# Shaping a helical minibinder against a DUF4325 domain

This site asks a binder to cover greasy surface without stranding the polar groups mixed into it. The target, a DUF4325 domain-containing protein from Gammaproteobacteria, offers leucines, a proline and aromatic rings, interspersed with asparagines and loop backbone that need hydrogen-bond partners once water leaves. Charged side chains add a further constraint.

Target sequence: MNTIKVYDLTGRNAISMQKGDKIYQILIENIMEKQKTILDFKDVSLFASPFFNAAIGHLLKDITIDELLIYMEPTNLNDTGKELLNLVISNALSFYSEKENKSE

Starting binder, 74 residues: SDNLSEATKDKLRVLVVLFRAIIERIEEAAAGEPDEDDGFRYLNTTQQIRIAIKGIPEKDREIVLRLIAEELAQ

Structure prediction before any mutation:
């Protein structure tokens, strides 16, 4: 089990795709090693969808929602961050499910 | 100098990121680069631009637009 201080990677503002990509790389490596990652959002106060799309939503291209819930746990996420993350996950599930159906 | 609230400054920060994402997508398309996620990375960008702009007090919109332009021109 691994705990990542998100602030050390993003600062106060977790808003950019590039910062999201940093989180994605850590998550995908830990998932491949079957290691749970706790993302600690203490002191991270501003969020935007490019960040969560890149960091977490992108995983749902290759893993299931059940696997995501096993291997990733956010902590200290403020209310707006929680709402945005839930929206991003919901949109990713719809996006990758719809795309999978159409490509066949 | 600009006397913007912290909430408005946060919306400015988000707007700059969203416009940069649009520019990046256009540049990737023009360069013939593969669309890695079929556009998922850019999902809802225009909707979020509209939401952020609506959250800026009307009195501040002109100065915010100028600040965005200055940031993107760098």
């Amino acid at each position: 089990m691994n705990t990542i201080k998100v602030y050390d990677l993003t600062g106060r503002n977790a808003i950019s795709m590039q910062k999201g990509d940093k989180i994605y790389q850590i998550l995908i490596e830990n998932i491949m090693e079957k290691q749970k990652t706790i993302l600690d959002f203490k002191d991270v106060s501003l969020f935007a969808s490019p960040f969560f799309n890149a960091a977490i939503g992108h995983l749902l291209k290759d893993i299931t929602i059940d696997e995501l819930l096993i291997y990733m746990e956010p902590t200290n996420l403020n209310d707006t961050g929680k709402e945005l993350l839930n929206l991003v996950i919901s949109n990713a599930l719809s996006f990758y499910s719809e795309k999978e159906n159409k490509s066949e | 100098s600009d006397n913007l609230s912290e909430a408005t400054k946060d919306k400015l920060r988000v707007l700059v990121v969203l416009f940069r994402a649009i520019i990046e997508r256009i540049e990737e398309a023009a360069a013939g680069e593969p669309d890695e996620d079929d556009g998922f990375r850019y999902l809802n960008t225009t909707q979020q631009i509209r939401i952020a702009i609506k959250g800026i007090p009307e009195k501040d919109r002109e100065i915010v637009l100028r600040l965005i332009a200055e940031e993107l021109a760098q």

All structures and binding changes here come from a computer model's assessment of predicted interfaces, not from measurement. Each variant is built on the working design, the best one so far. Mutations are always in the binder, and target residues are identified as such.

## 1. L18K/A21P

L18K/A21P is predicted to diminish binding sharply. In helix 1, Leu18 rests on target Pro50, while Ala21 grazes target Met17. The variant cannot be placed reliably, so the cause is an inference: lysine brings charge to a nonpolar contact, and proline tends to disrupt a helix.

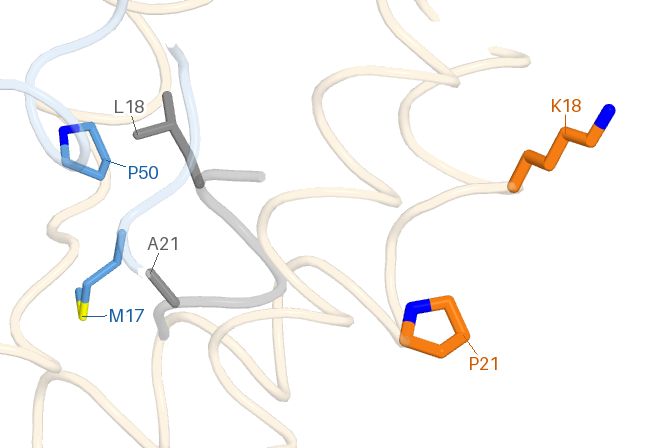
L18K/A21P overlaid on the earlier pose near target Met17 and Pro50, with old side chains gray, new ones orange and target residues blue. Only one of the repeated predictions is pictured each time, with dashes for its possible hydrogen bonds; only those that persist from model to model count as bonds in the text.

## 2. L18G/D37Y

Again from the starting design, L18G/D37Y is expected to hurt badly, and no dependable complex emerges. Glycine removes the side chain covering target Pro50, and tyrosine cannot keep the salt bridge from Asp37, in helix 2, to target Lys61. Either loss could be responsible.

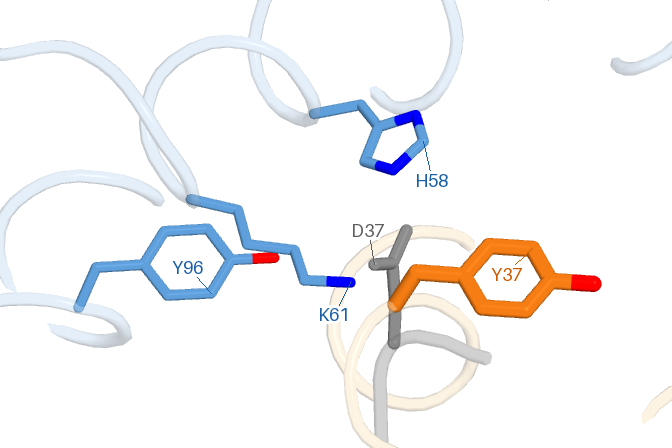
D37Y beside target His58, Lys61 and Tyr96.

## 3. F40S/N44F

The helix 2 pair F40S/N44F is predicted to diminish binding. Phe40 lies against target Asn53, Gly57, Ala92, Phe95 and Tyr96. Serine adds hydrogen bonds but no longer reaches target Gly57 or Ala92. Phe44 spreads over target Leu87, Val88 and Asn91, where Asn44 made little contact, but this apparently cannot repay the lost bulk at 40.

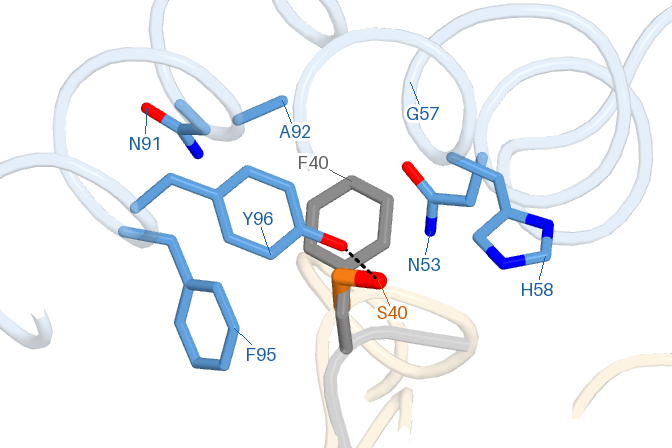
F40S among target Asn53, Gly57, Ala92, Phe95 and Tyr96.

## 4. D10E/L43D

D10E/L43D is expected to hurt. In helix 1, Glu10 preserves both the salt bridge to target Arg12 and the contact with target Leu46. In helix 2, Asp43 nearly lets go of target Asn91, which leucine leaned against. That makes L43D the likelier culprit, though helix 1 also sheds contacts as Arg41 and Asn44 gain some.

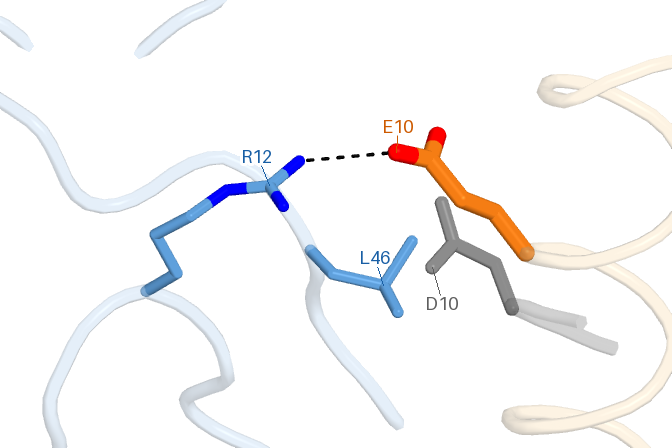
D10E with target Arg12 and Leu46.

## 5. D10E/D38E/R41M/Q48K

Together, D10E/D38E/R41M/Q48K are predicted to diminish binding severely, leaving the pose uncertain. The acidic swaps are conservative, and Asp38 only skims the target. More plausibly, the damage comes from losing Arg41's salt bridge to target Asp21, or from replacing Gln48, whose amide hydrogen-bonds to target Ser49.

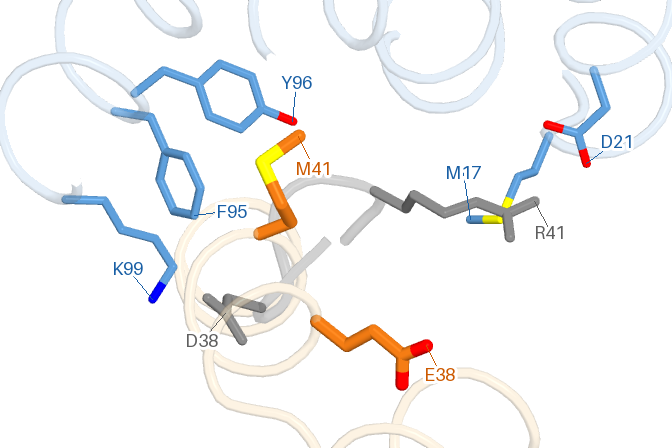
R41M and D38E overlaid on the earlier pose, with target Met17, Asp21, Phe95, Tyr96 and Lys99.

## 6. F40L/T45I

F40L/T45I is predicted to boost binding greatly and becomes the working design. Leu40 keeps most of phenylalanine's neighbours, exchanging target Gly57 for Asn91. Further along helix 2, Ile45 reaches target Pro50, whereas threonine had no lasting partner.

The binder also shifts. Asn44 now hydrogen-bonds to target Asn53 and Asn91, and Asp37 meets target Tyr96, while Val14, Val17 and Arg41 give up some packing. A smaller hydrophobe at 40 and a new nonpolar contact at 45 may let the helix seat better, but their contributions cannot be separated.

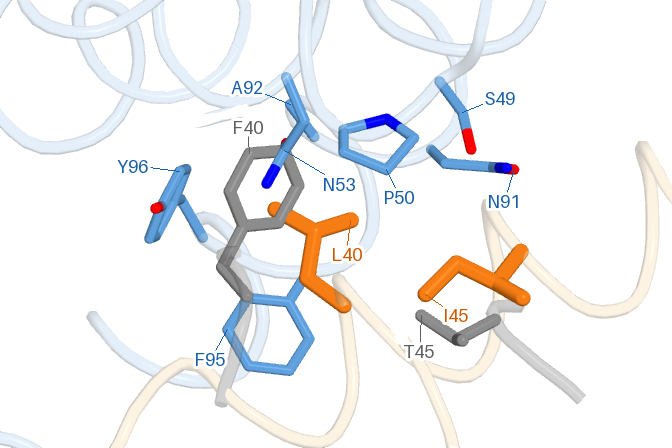
F40L/T45I with target Pro50, Asn53, Asn91, Ala92, Phe95 and Tyr96.

## 7. D10S/R13K/V14Y/A21M

Reworking helix 1 with D10S/R13K/V14Y/A21M is expected to hurt greatly. Asp10 and Arg13 previously lay against target Leu46, while Val14 and Ala21 made only glancing contacts. Tyrosine and methionine may be too large for those spots, although there is no trustworthy pose to check.

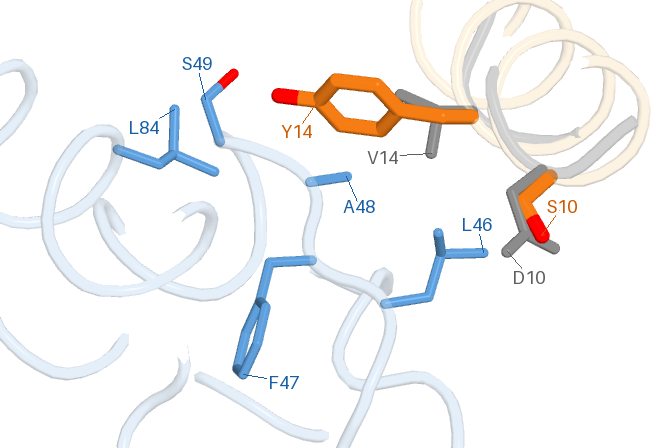
V14Y and D10S overlaid on the earlier pose near target Leu46, Phe47, Ala48, Ser49 and Leu84.

## 8. A21L/L40T

A21L/L40T is predicted to diminish binding steeply. Leu21 gains packing against target Met17 and Pro50, but Thr40 hardly reaches the patch that leucine filled. The salt bridges from Glu36 to target Lys61 and Lys99 disappear, as does Asp37's to target Lys61. A short, polar side chain at 40 seems to loosen this whole region.

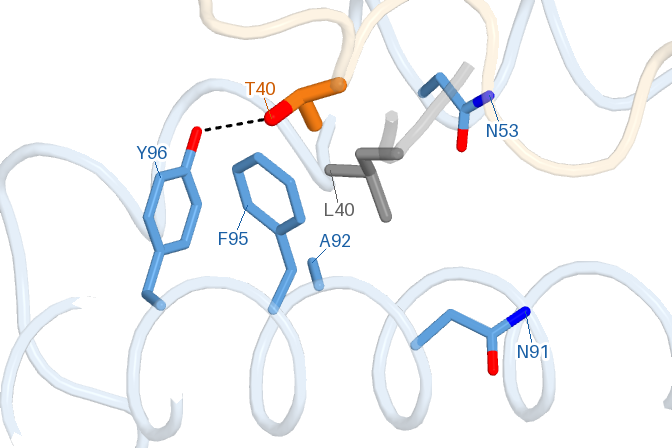
L40T facing target Asn53, Asn91, Ala92, Phe95 and Tyr96.

## 9. L40M/L43I

The combination L40M/L43I is expected to hurt. Met40 contacts the same residues as the original phenylalanine, regaining target Gly57 and losing target Asn91, while Ile43 keeps leucine's contact with that asparagine. The contacts explain little; methionine's flexibility or isoleucine's lower helix preference could contribute.

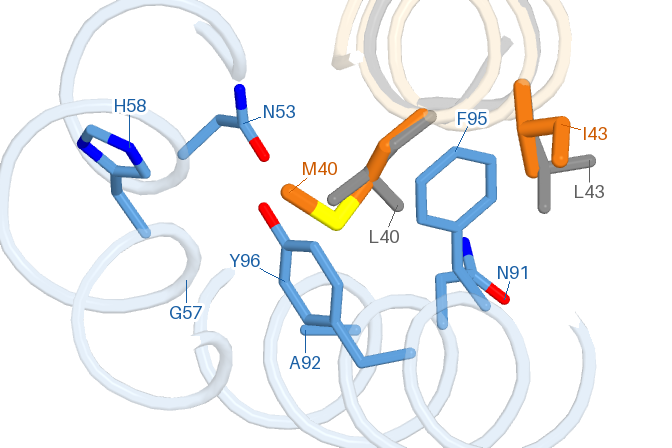
L40M/L43I with target Asn53, Gly57, Asn91, Ala92, Phe95 and Tyr96.

## 10. E36A/D37N/Q48I/I51V

E36A/D37N/Q48I/I51V is predicted to diminish binding drastically, with no credible placement. Loop residue Glu36 and neighbouring Asp37 lose the charges that paired with target lysines. Isoleucine cannot reproduce Gln48's hydrogen bonds to the backbone of target Phe47 and Ser49. Both losses look more serious than trimming Ile51, which only brushes target Leu87.

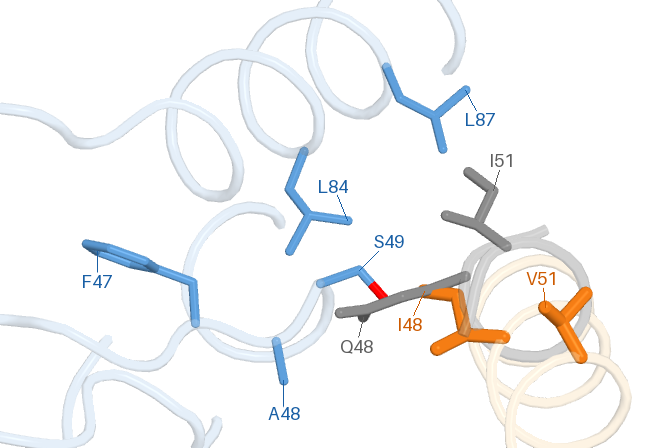
Q48I and I51V near target Phe47, Ala48, Ser49, Leu84 and Leu87.

## 11. R13I/L43K

R13I/L43K is expected to help, and both mutations join the working design. The partners stay the same: target Leu46 for position 13 and target Asn91 for 43. The gain may reflect better-matched chemistry, with isoleucine against a leucine and lysine beside a polar amide, but neither mutation is tested alone.

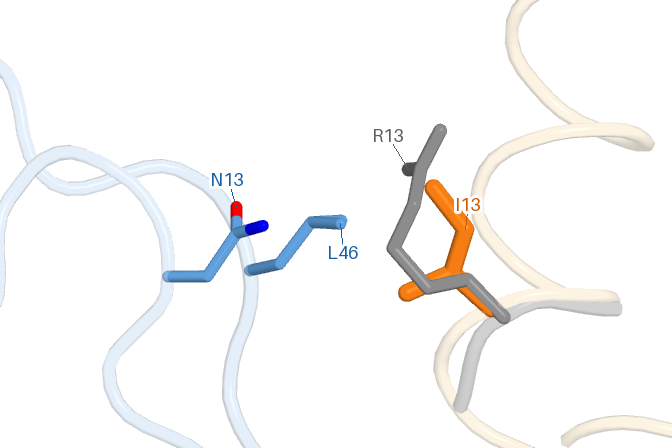
R13I beside target Asn13 and Leu46.

## 12. V14Y/L18A/E36L/D37G

V14Y/L18A/E36L/D37G is predicted to diminish binding heavily, and the model settles on no reliable arrangement. Both acids had been bridging to target Lys61 and Lys99, with Asp37 also hydrogen-bonding to target Tyr96. Removing them is an obvious suspect, though the changes at 14 and 18 could also upset helix 1's light contact with target Phe47 through Pro50.

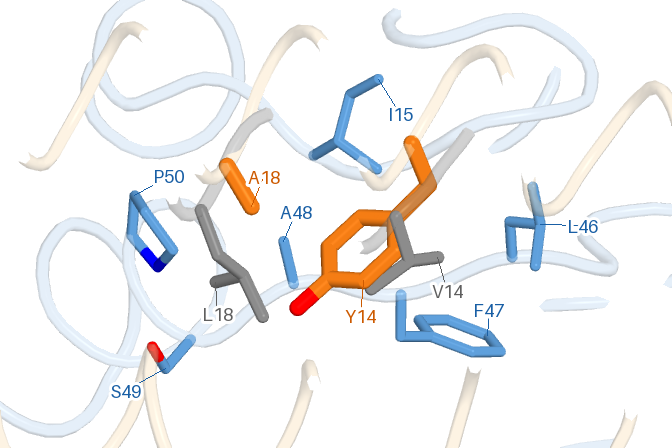
V14Y and L18A with target Ile15 and the stretch from Leu46 to Pro50.

## 13. L40I/Q48L

Introducing L40I/Q48L is expected to hurt severely. No convincing pose remains, but Leu48 necessarily lacks the amide that bonded to target Phe47 and Ser49. Isoleucine at 40, branched close to the backbone, may also fit less well than leucine against target Phe95 and Tyr96.

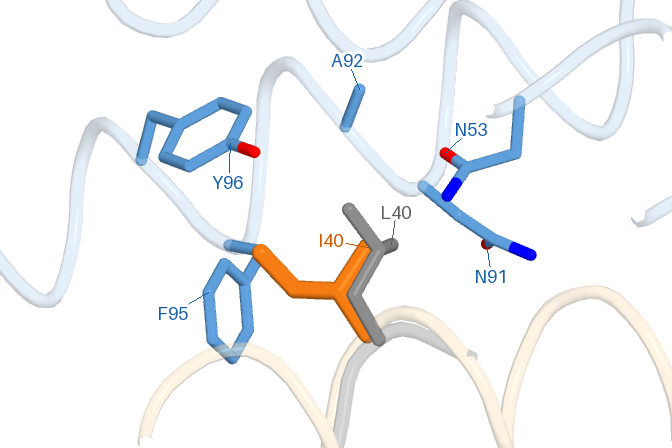
L40I overlaid on the earlier pose among target Asn53, Asn91, Ala92, Phe95 and Tyr96.

## 14. I13Y/L18V

With I13Y/L18V, predicted binding is essentially unchanged, so the working design stands. Tyr13 retains target Leu46, reaches target Ile15 and hydrogen-bonds to target Asn13. Val18 settles against target Ala48, which leucine only grazed. The added contacts bring no net benefit, perhaps because they merely replace interactions with water.

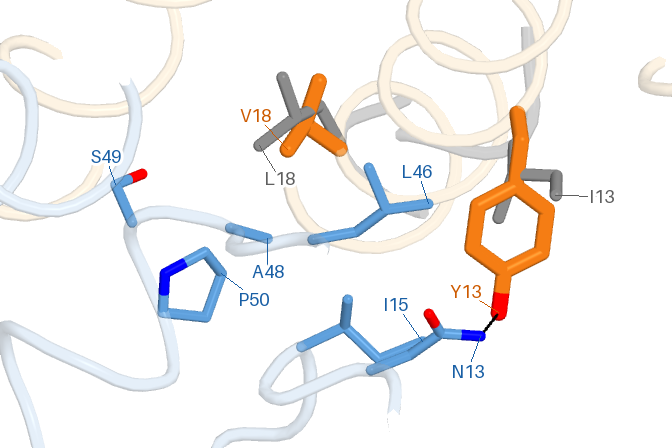
I13Y/L18V with target Asn13, Ile15, Leu46, Ala48, Ser49 and Pro50.

## 15. V14I/N44Y

V14I/N44Y is predicted to diminish binding strongly, and its geometry is unresolved. Val14 is only just in contact with target Phe47, and isoleucine adds little bulk. Asn44, however, links target Asn53 and Asn91 by hydrogen bonds while resting on target Val88. A tyrosine ring probably cannot fit that space or serve both partners.

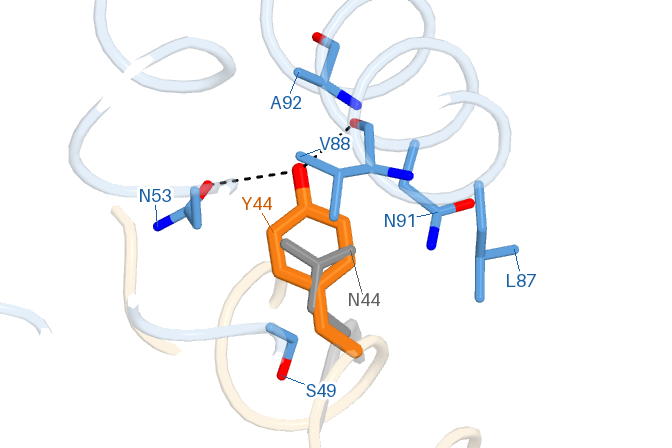
N44Y among target Ser49, Asn53, Leu87, Val88, Asn91 and Ala92.

## 16. K43R/I51L

K43R/I51L is expected neither to help nor to hurt appreciably, and is not kept. Arg43 lies along target Asn91 as lysine did, and Leu51 remains at the fringe of target Leu87. Both helix 2 swaps preserve chemistry and contacts, consistent with the neutral result.

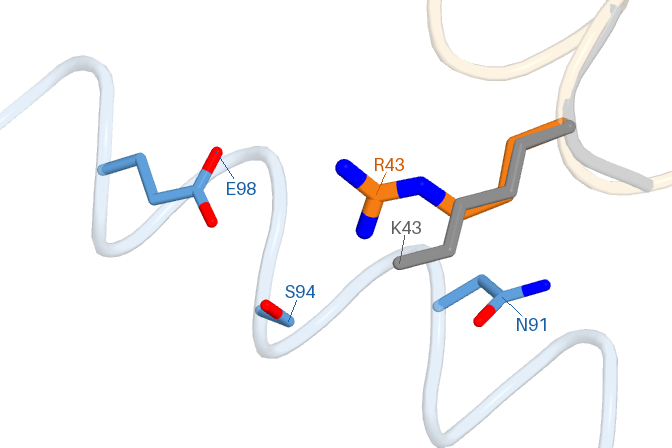
K43R near target Asn91, Ser94 and Glu98.

## 17. D2P/V17A/A52V/E71D

D2P/V17A/A52V/E71D is predicted to boost binding, and all four mutations are carried forward. Only position 17 steadily touches the target, at Ile15, both before and after. Positions 2, 52 and 71 lie in a loop, helix 2 and helix 3, respectively.

Elsewhere, Leu18 gains packing against target Ala48, and Ala21 and Ile45 against target Pro50. The smaller Ala17 may let the helices approach more closely, although the other mutations could act through the binder's fold.

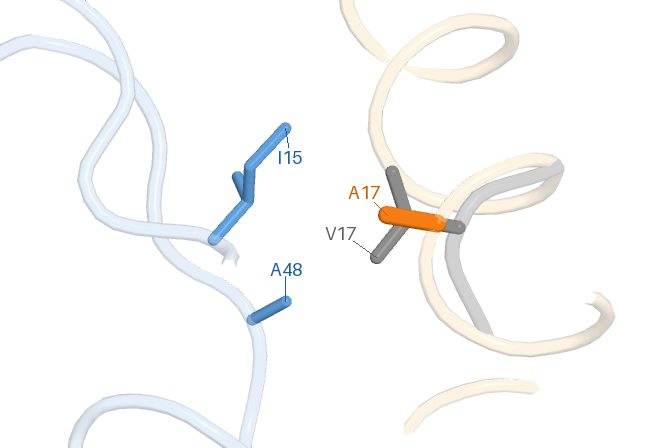
V17A beside target Ile15 and Ala48.

## The resulting design

The best design carries D2P/R13I/V17A/F40L/L43K/T45I/A52V/E71D. It is predicted to bind far better than the start, and its interface is modelled with confidence.

Final sequence: SPNLSEATKDKLIVLVALFRAIIERIEEAAAGEPDEDDGLRYKNITQQIRIVIKGIPEKDREIVLRLIAEDLAQ

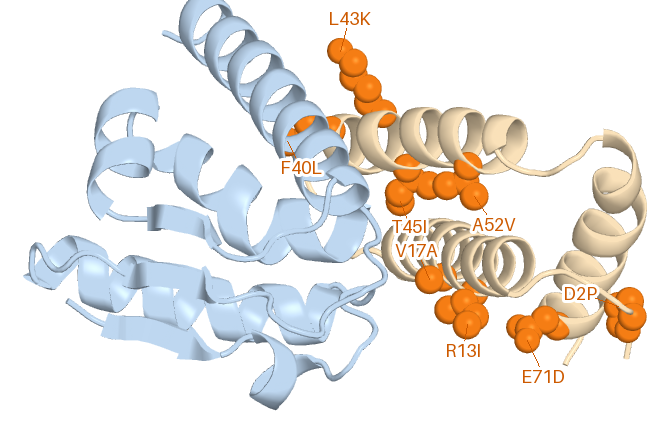
The final complex, with the target pale blue, the binder pale orange and side chains that differ from the start as orange spheres.

## What this target wants

The predictions favor an interface carried by helix 2 and the adjoining loop. Leucine suits position 40, against target Ala92, Phe95 and Tyr96, together with isoleucine at 45 over target Pro50. Amides satisfy the polar groups: Asn44 bridges target Asn53 and Asn91, Gln47 also bonds to target Asn91, and Gln48 engages the backbone of target Phe47 and Ser49. Acids at 36 and 37 pair with target Lys61 and Lys99, and a long basic side chain is accommodated at 43.

On helix 1, the predictions favor modest nonpolar side chains over target Ile15, Leu46, Ala48 and Pro50, with alanines at 17 and 21 and some latitude at 13 and 18.

They argue against removing the acids, replacing the amides at 44 and 48, putting a short polar residue at 40, or adding bulk at 14 and 21. Because every variant combines mutations, these preferences are inferred from recurring patterns and modelled contacts.